# Editing a minibinder against a Streptomyces haloacid dehalogenase superfamily protein

The surface this binder covers is built around largely hydrophobic beta strands, bordered by helices and by loops carrying polar and charged groups. It belongs to a Streptomyces protein of the haloacid dehalogenase superfamily (subfamily IA, variant 3).

Target sequence: MPFALVSASPRSVVDAVVAGSLAGVDFAFTLSADDTVRTKPHPDPYRTAAERFAADPAACVAVEDSPDGTASADAAGCAVLVVPSLLPVAPGRGRTFARSLEEVDLGVLSDCLRRP

Starting minibinder, 93 residues: SDIRVPETVTIIDADGRIYRGDGILTLTEDGTVGRITVILANVDDPDDEDDDILFDMAIKRSPDNEFLIALIRFLRQGEEIGSFSAMLFPPPN

Predicted structure:
Amino acid sequence: MPFALVSASPRSVVDAVVAGSLAGVDFAFTLSADDTVRTKPHPDPYRTAAERFAADPAACVAVEDSPDGTASADAAGCAVLVVPSLLPVAPGRGRTFARSLEEVDLGVLSDCLRRP
Amino acid sequence: SDIRVPETVTIIDADGRIYRGDGILTLTEDGTVGRITVILANVDDPDDEDDDILFDMAIKRSPDNEFLIALIRFLRQGEEIGSFSAMLFPPPN
């Protein structure tokens, strides 16, 4: 299953993290703040990611821990799985909450897709 | 019981400043879920605590590498200055 890194950080920071803390991870691609005109909370990062996958945003699940990132994915039309960390995130339509990554598996991810 | 692993985290900002800190990566027993929070200091001015960056990472790697989730945030003085999230999953073909 392909996945991408969507970041509101500059390319230099993304590259340092990918080479260091995330070494060995096979991302399909990475997006930095430098890759779109606007960054989180604007929809551009997640809209761009969906376009690169040739996917409808409504069929995609974004995993986020922040209010700005959640707003970005929501505005792009993605389903959002929210795993809150340092800042609270408001509930809303299209937003599913997990208390920790321990709760998350492929079933939880597939269940996040928007429902009528 | 959790597994504790020492980690050094280094980042380079857009202006070329290097920030570094040491922390403990806490992993679940099966090694699939990890968490680390580290204060990164500017290597050229480490006593300037107002310039410190809080690095916060949560990661899950499934046992068979079917997926990975990475949630990373950078804060300075309580304000988010950058973030990494995580996964956009296109539908299966």

Every structure here, and every gain, loss or lack of change in binding, is computed rather than measured. Each design edits the baseline, the best binder so far, and is compared with it. Edited residues always belong to the binder, and their contact partners to the target.

## F67K+I72Y+F89R

Binder F67 rests on target D105 and L106, I72 meets target L22, and F89 grazes target M1, P2 and C60. The edits are predicted to impair binding severely. No reliable pose emerges, though placing charges near hydrophobic surface may be costly.

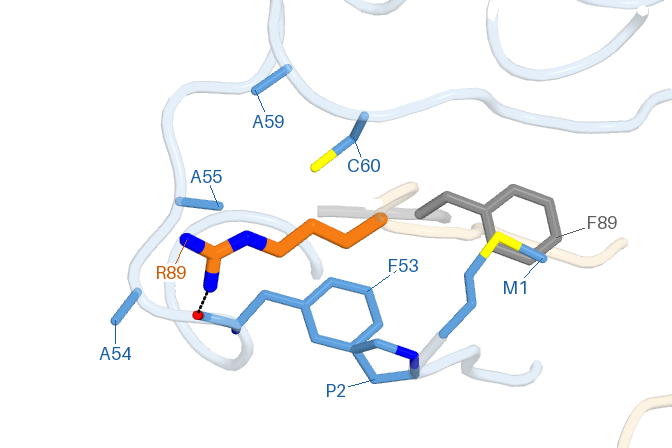
F89R near target M1, P2, F53 and C60, with the old side chain gray, the new one orange and target residues blue. These views use one predicted model apiece and draw its polar contacts as dashes; a bond that most other predictions lack is treated as absent in the text.

## M57K+L88T

Binder M57 lies against target S21, while L88 skims target P2, F3, C60 and V61. This pair is expected to hurt greatly. The binder's placement becomes uncertain, possibly because both strand positions turn more polar.

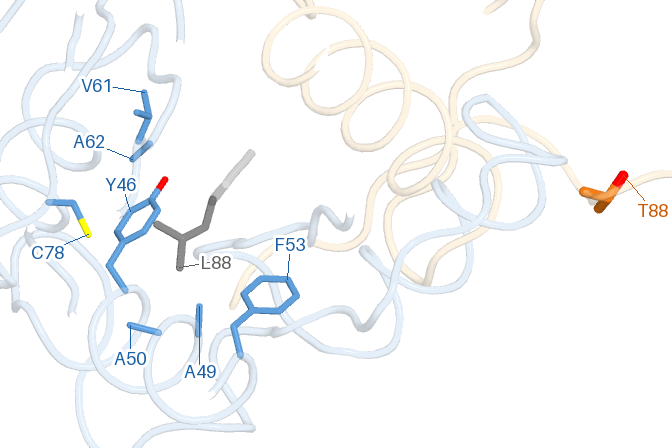
L88T, overlaid on the earlier design's pose, near target Y46, F53 and V61.

## F74Q+S85E

Binder F74 touches target V13, and binder S85 hydrogen-bonds to target K40, E64 and the V6 backbone. The edits are predicted to impair binding. The new contacts are unclear, but glutamate could be repelled by target E64.

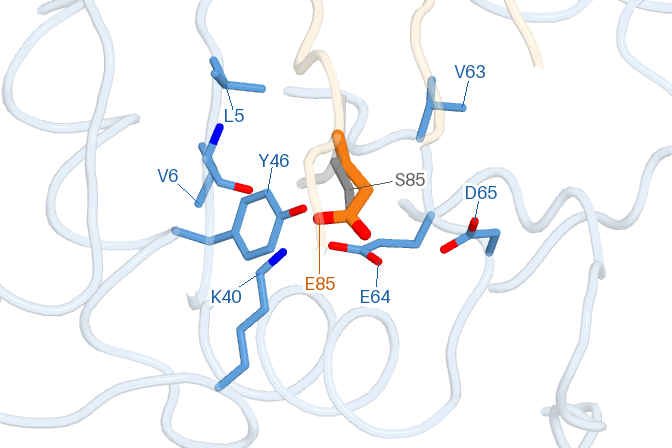
S85E beside target V6, K40 and E64.

## F55W+L71A+P91A

Binder L71 sits against target V63, E64, D65 and V83, F55 grazes target S21, and P91 has no stable partner. Together the edits are expected to hurt badly. No dependable pose results; alanine may be too short to replace L71, although either other edit could contribute.

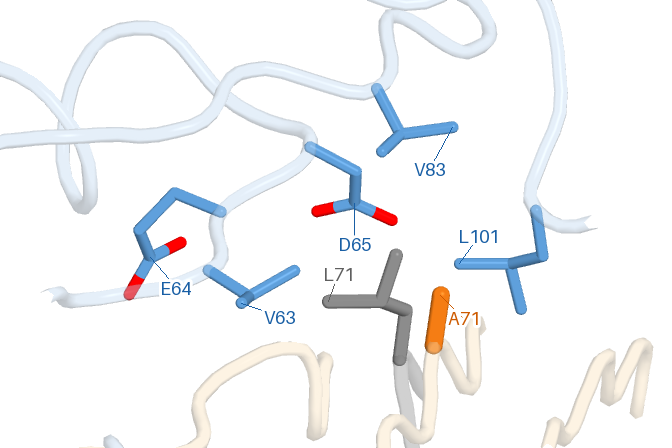
L71A among target V63, E64, D65 and V83.

## K60I+F67L

Binder K60 hydrogen-bonds to the backbone of target L101, E102 and V104, while F67 covers target D105 and L106. Replacing both is predicted to impair binding. The arrangement is uncertain, but isoleucine cannot make lysine's side-chain hydrogen bonds, and leucine probably covers less surface than a ring.

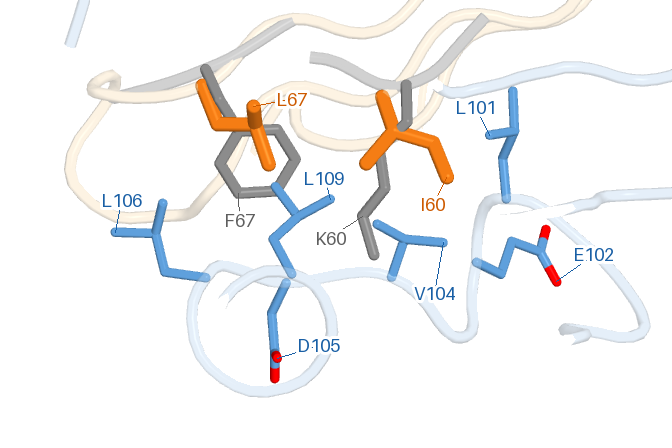
K60I+F67L near target L101, E102, D105 and L106.

## S83D+L88R

Binder S83 uses its backbone to bond with target S7, A8 and S9, and L88 lightly touches the target around F3 and V61. These edits are expected to hurt. With no trustworthy pose, one guess is that charges are hard to bury along this binder strand.

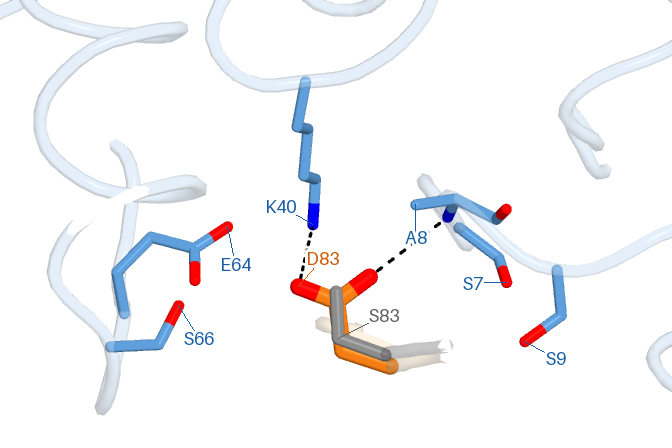
S83D beside target S7, A8, S9 and E64.

## A70G+L71I

Binder A70 contacts target L22, and L71 lies on the patch around target V63 and V83. The pair is predicted to impair binding sharply. The complex is poorly defined; glycine may loosen the strand, or isoleucine's branching may fit badly.

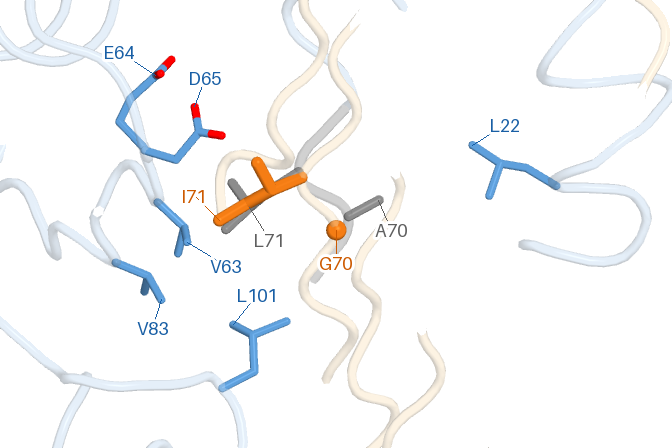
A70G+L71I near target L22, V63 and V83.

## I72Y+L75E+M87V

Binder I72 and L75 touch target L22 and L86 respectively, while M87 skims target F3, A4, V61 and A62. Predicted binding stays about the same. Y72 hydrogen-bonds to target S7 and V87 meets target V6 and Y46, but binder R73 loses its salt bridge to target D65, so gains and losses may cancel. The starting design remains the baseline.

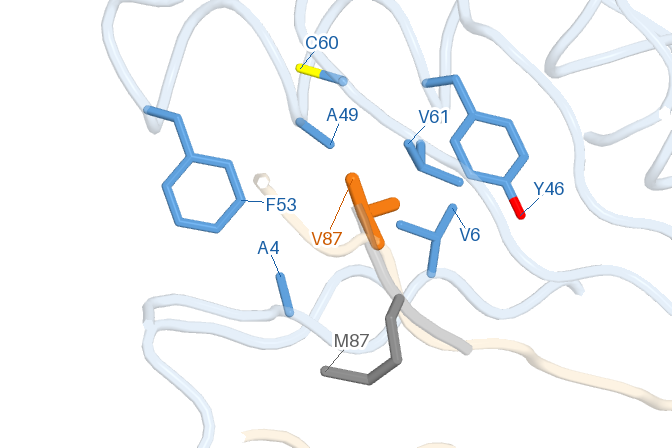
M87V beside target A4, V6 and Y46.

## F67W

Binder F67 reaches from a loop to target D105 and L106. Tryptophan here is predicted to improve binding greatly. W67 contacts target M1, F3, D105 and L109, suggesting that its larger ring bridges the target's N-terminus and the helix bearing L109. This edit accounts for the gain alone and enters the baseline.

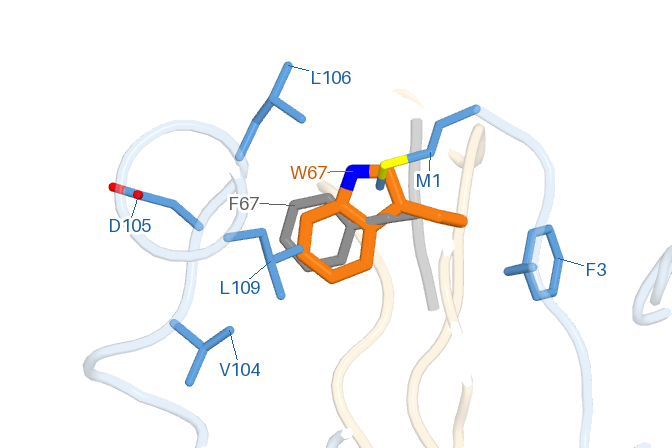
F67W among target M1, F3, D105 and L109.

## W67L+M87Y

Binder W67 spans target M1, F3, D105 and L109, and M87 now nestles among target Y46, A49, A50, F53 and C60. Changing both is expected to hurt severely. No reliable pose remains; leucine may surrender tryptophan's reach, while tyrosine may crowd the pocket.

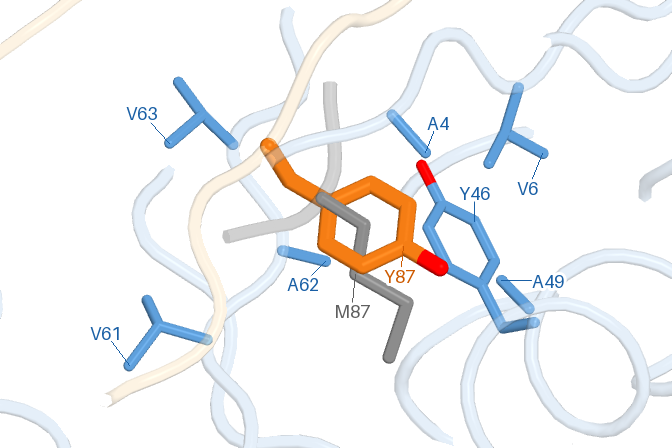
M87Y near target V6, Y46 and A49.

## L68F+F89L

Binder L68 contacts target F3, V25 and F27, while F89 lies against target P2, F53, A55, A59 and C60. The exchange is expected to help, and both edits join the baseline. F68 adds target L22, perhaps filling that hydrophobic patch better, while L89 keeps the backbone bond to target P2 but leaves F53. Their contributions cannot be separated.

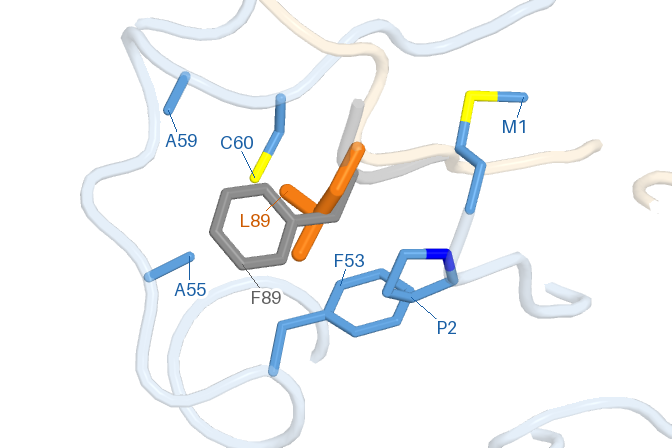
F89L beside target P2, F53, A59 and C60.

## I59F+R73P

Binder I59 grazes target L22 and L101, and R73 leans on target L86. This design is predicted to impair binding. F59 hardly reaches the target and P73 still meets target L86, so these contacts explain little. Proline, lacking a backbone NH, may disturb the strand.

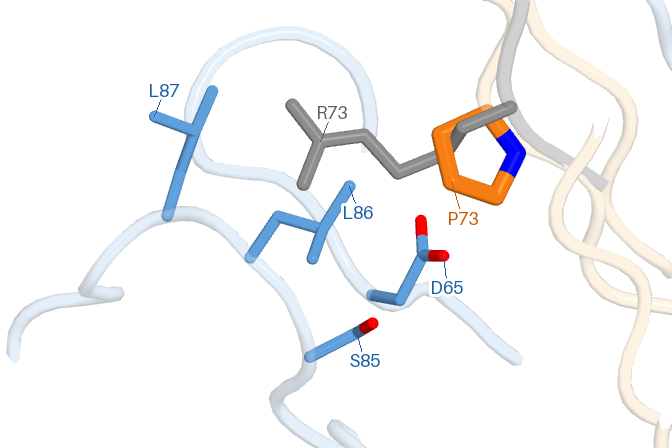
R73P near target D65, S85 and L86.

## M87V

Binder M87 occupies the pocket of target Y46, A49, F53, C60 and C78. Valine is expected to make little difference, and is not kept. It preserves the backbone bond to target A4 and touches target V6, Y46, A49 and F53, so a smaller hydrophobic residue apparently suffices.

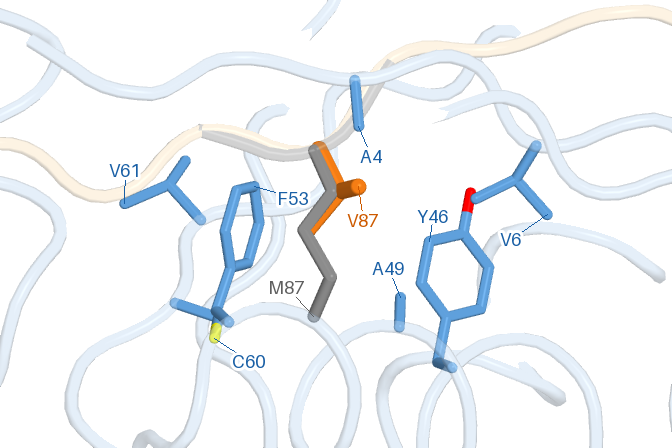
M87V among target A4, V6, Y46 and F53.

## R35L+S85Q

Binder R35 has no stable partner, whereas binder S85 hydrogen-bonds to target V6, K40, Y46 and E64. The two edits are expected to hurt. Q85 still bonds to target V6 and K40 and adds D65, but loses the bonds to Y46 and E64. Serine's short reach may suit this polar cluster better.

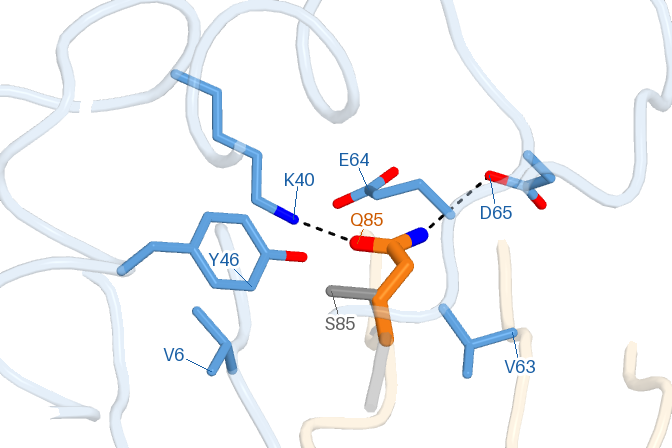
S85Q beside target K40, Y46, E64 and D65.

## K60V+A70M

Binder K60 bonds to the backbone of target L101 and V104, and A70 touches target L22. Binding is predicted to be essentially unchanged, so the baseline stands. V60 loses those hydrogen bonds, while M70 extends to target L5 and F27, which may compensate.

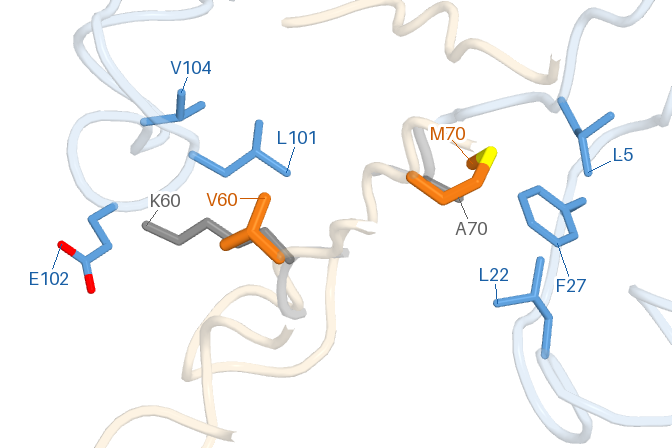
K60V+A70M near target L5, L22, F27 and L101.

## F74S+M87W

Binder F74 rests on target V13, and M87 sits in the pocket by target Y46 and F53. The combination is predicted to impair binding greatly. W87 makes broad contact, but S74 has no lasting partner, and binder I12 and A14 lose their bonds to target S12. Either the bulky ring or the lost hydrophobic support could shift the binder.

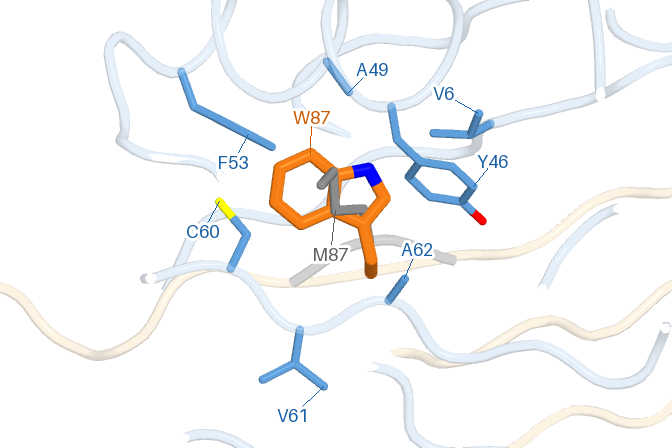
M87W among target V6, Y46, F53 and A62.

## L89I+P92M

Binder L89 touches target P2, A55, A59 and C60, and P92 just reaches target L113. These edits are expected neither to help nor to hurt appreciably, and are not retained. I89 keeps the backbone bond to target P2 and M92 settles on target L113, suggesting some tolerance at this end.

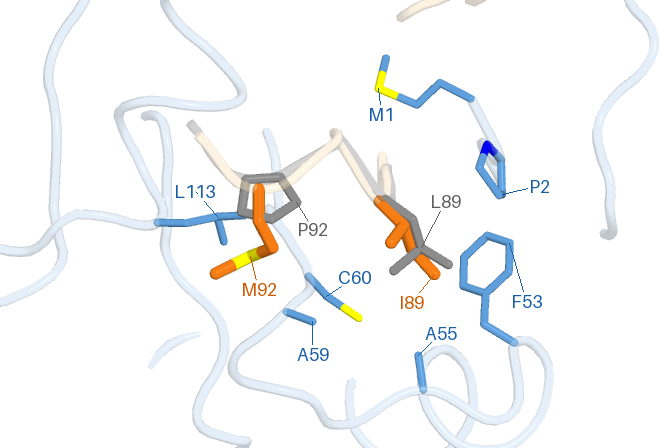
L89I+P92M near target P2, F53, C60 and L113.

## A58R+F74L+P90M

Binder A58 grazes target L101, F74 contacts target V13, and P90 lies among target M1, V61, L109, S110 and L113. The trio is predicted to improve binding and is carried forward. R58 forms a salt bridge with target D65 and hydrogen-bonds to the backbone of target V83 and P84. M90 keeps proline's contacts and gains a backbone bond to target A59, while L74 only skims the target. The new polar links plausibly drive the gain, though no edit is tested alone.

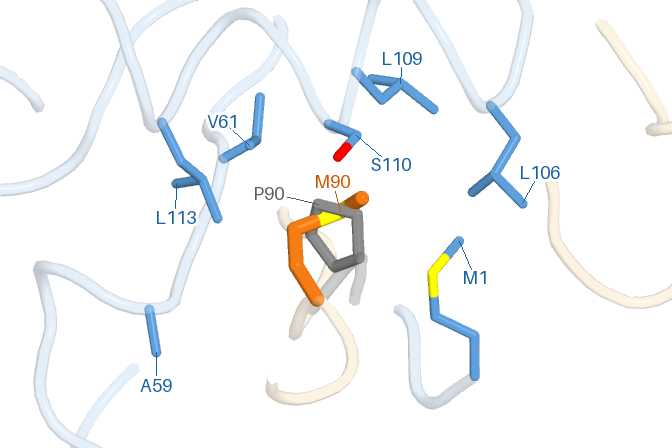
P90M beside target M1, A59, V61 and L113.

## L88F

Binder L88 touches target F3 and pairs with the backbone of target V61. Phenylalanine leaves predicted binding about level, so leucine stays. F88 adds target M1, V63 and L109, while binder W67 shifts from target V104 and L109 to F3 and L106. The rings may merely redistribute the same surface.

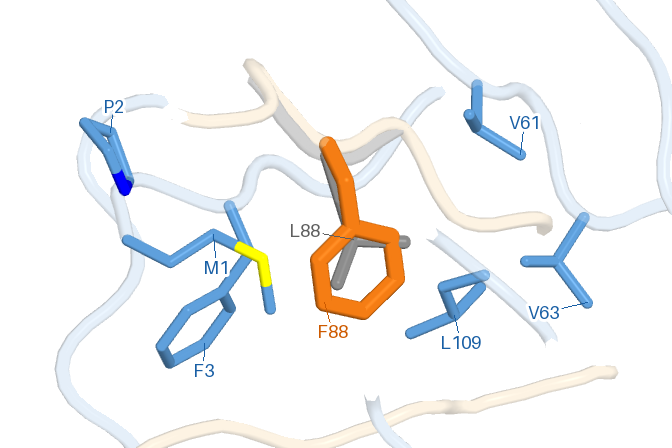
L88F among target M1, F3, V63 and L109.

## F67W+L68F+F89L+A58R+F74L+P90M

The best design overall carries these edits, which together are predicted to improve binding greatly over the start.

Final sequence: SDIRVPETVTIIDADGRIYRGDGILTLTEDGTVGRITVILANVDDPDDEDDDILFDMRIKRSPDNEWFIALIRLLRQGEEIGSFSAMLLMPPN

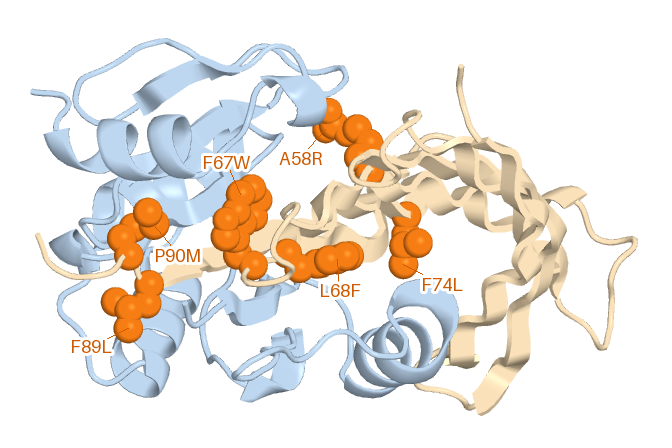
The final complex, with the target pale blue, the binder pale orange and side chains that differ from the start as orange spheres.

## What the target wants from a binder

The predictions favor a binder whose residues 83 to 90 form backbone hydrogen bonds with the target segments P2 to A8 and A59 to V63. Along this stretch they favor hydrophobic F84, a small polar serine at 85, methionine or valine at 87, leucine or phenylalanine at 88, and leucine or isoleucine at 89.

Elsewhere on the binder, the clearest preference is tryptophan at 67. Combined edits also support phenylalanine at 68, methionine at 90, arginine at 58 facing target D65, and keeping leucine at 71 and a hydrophobic residue at 74.

The changes to avoid are all inferred from combined edits: leucine or lysine at 67, glycine at 70, proline at 73, aspartate at 83, longer side chains at 85, large aromatics at 87, and polar or charged residues at 88 and 89.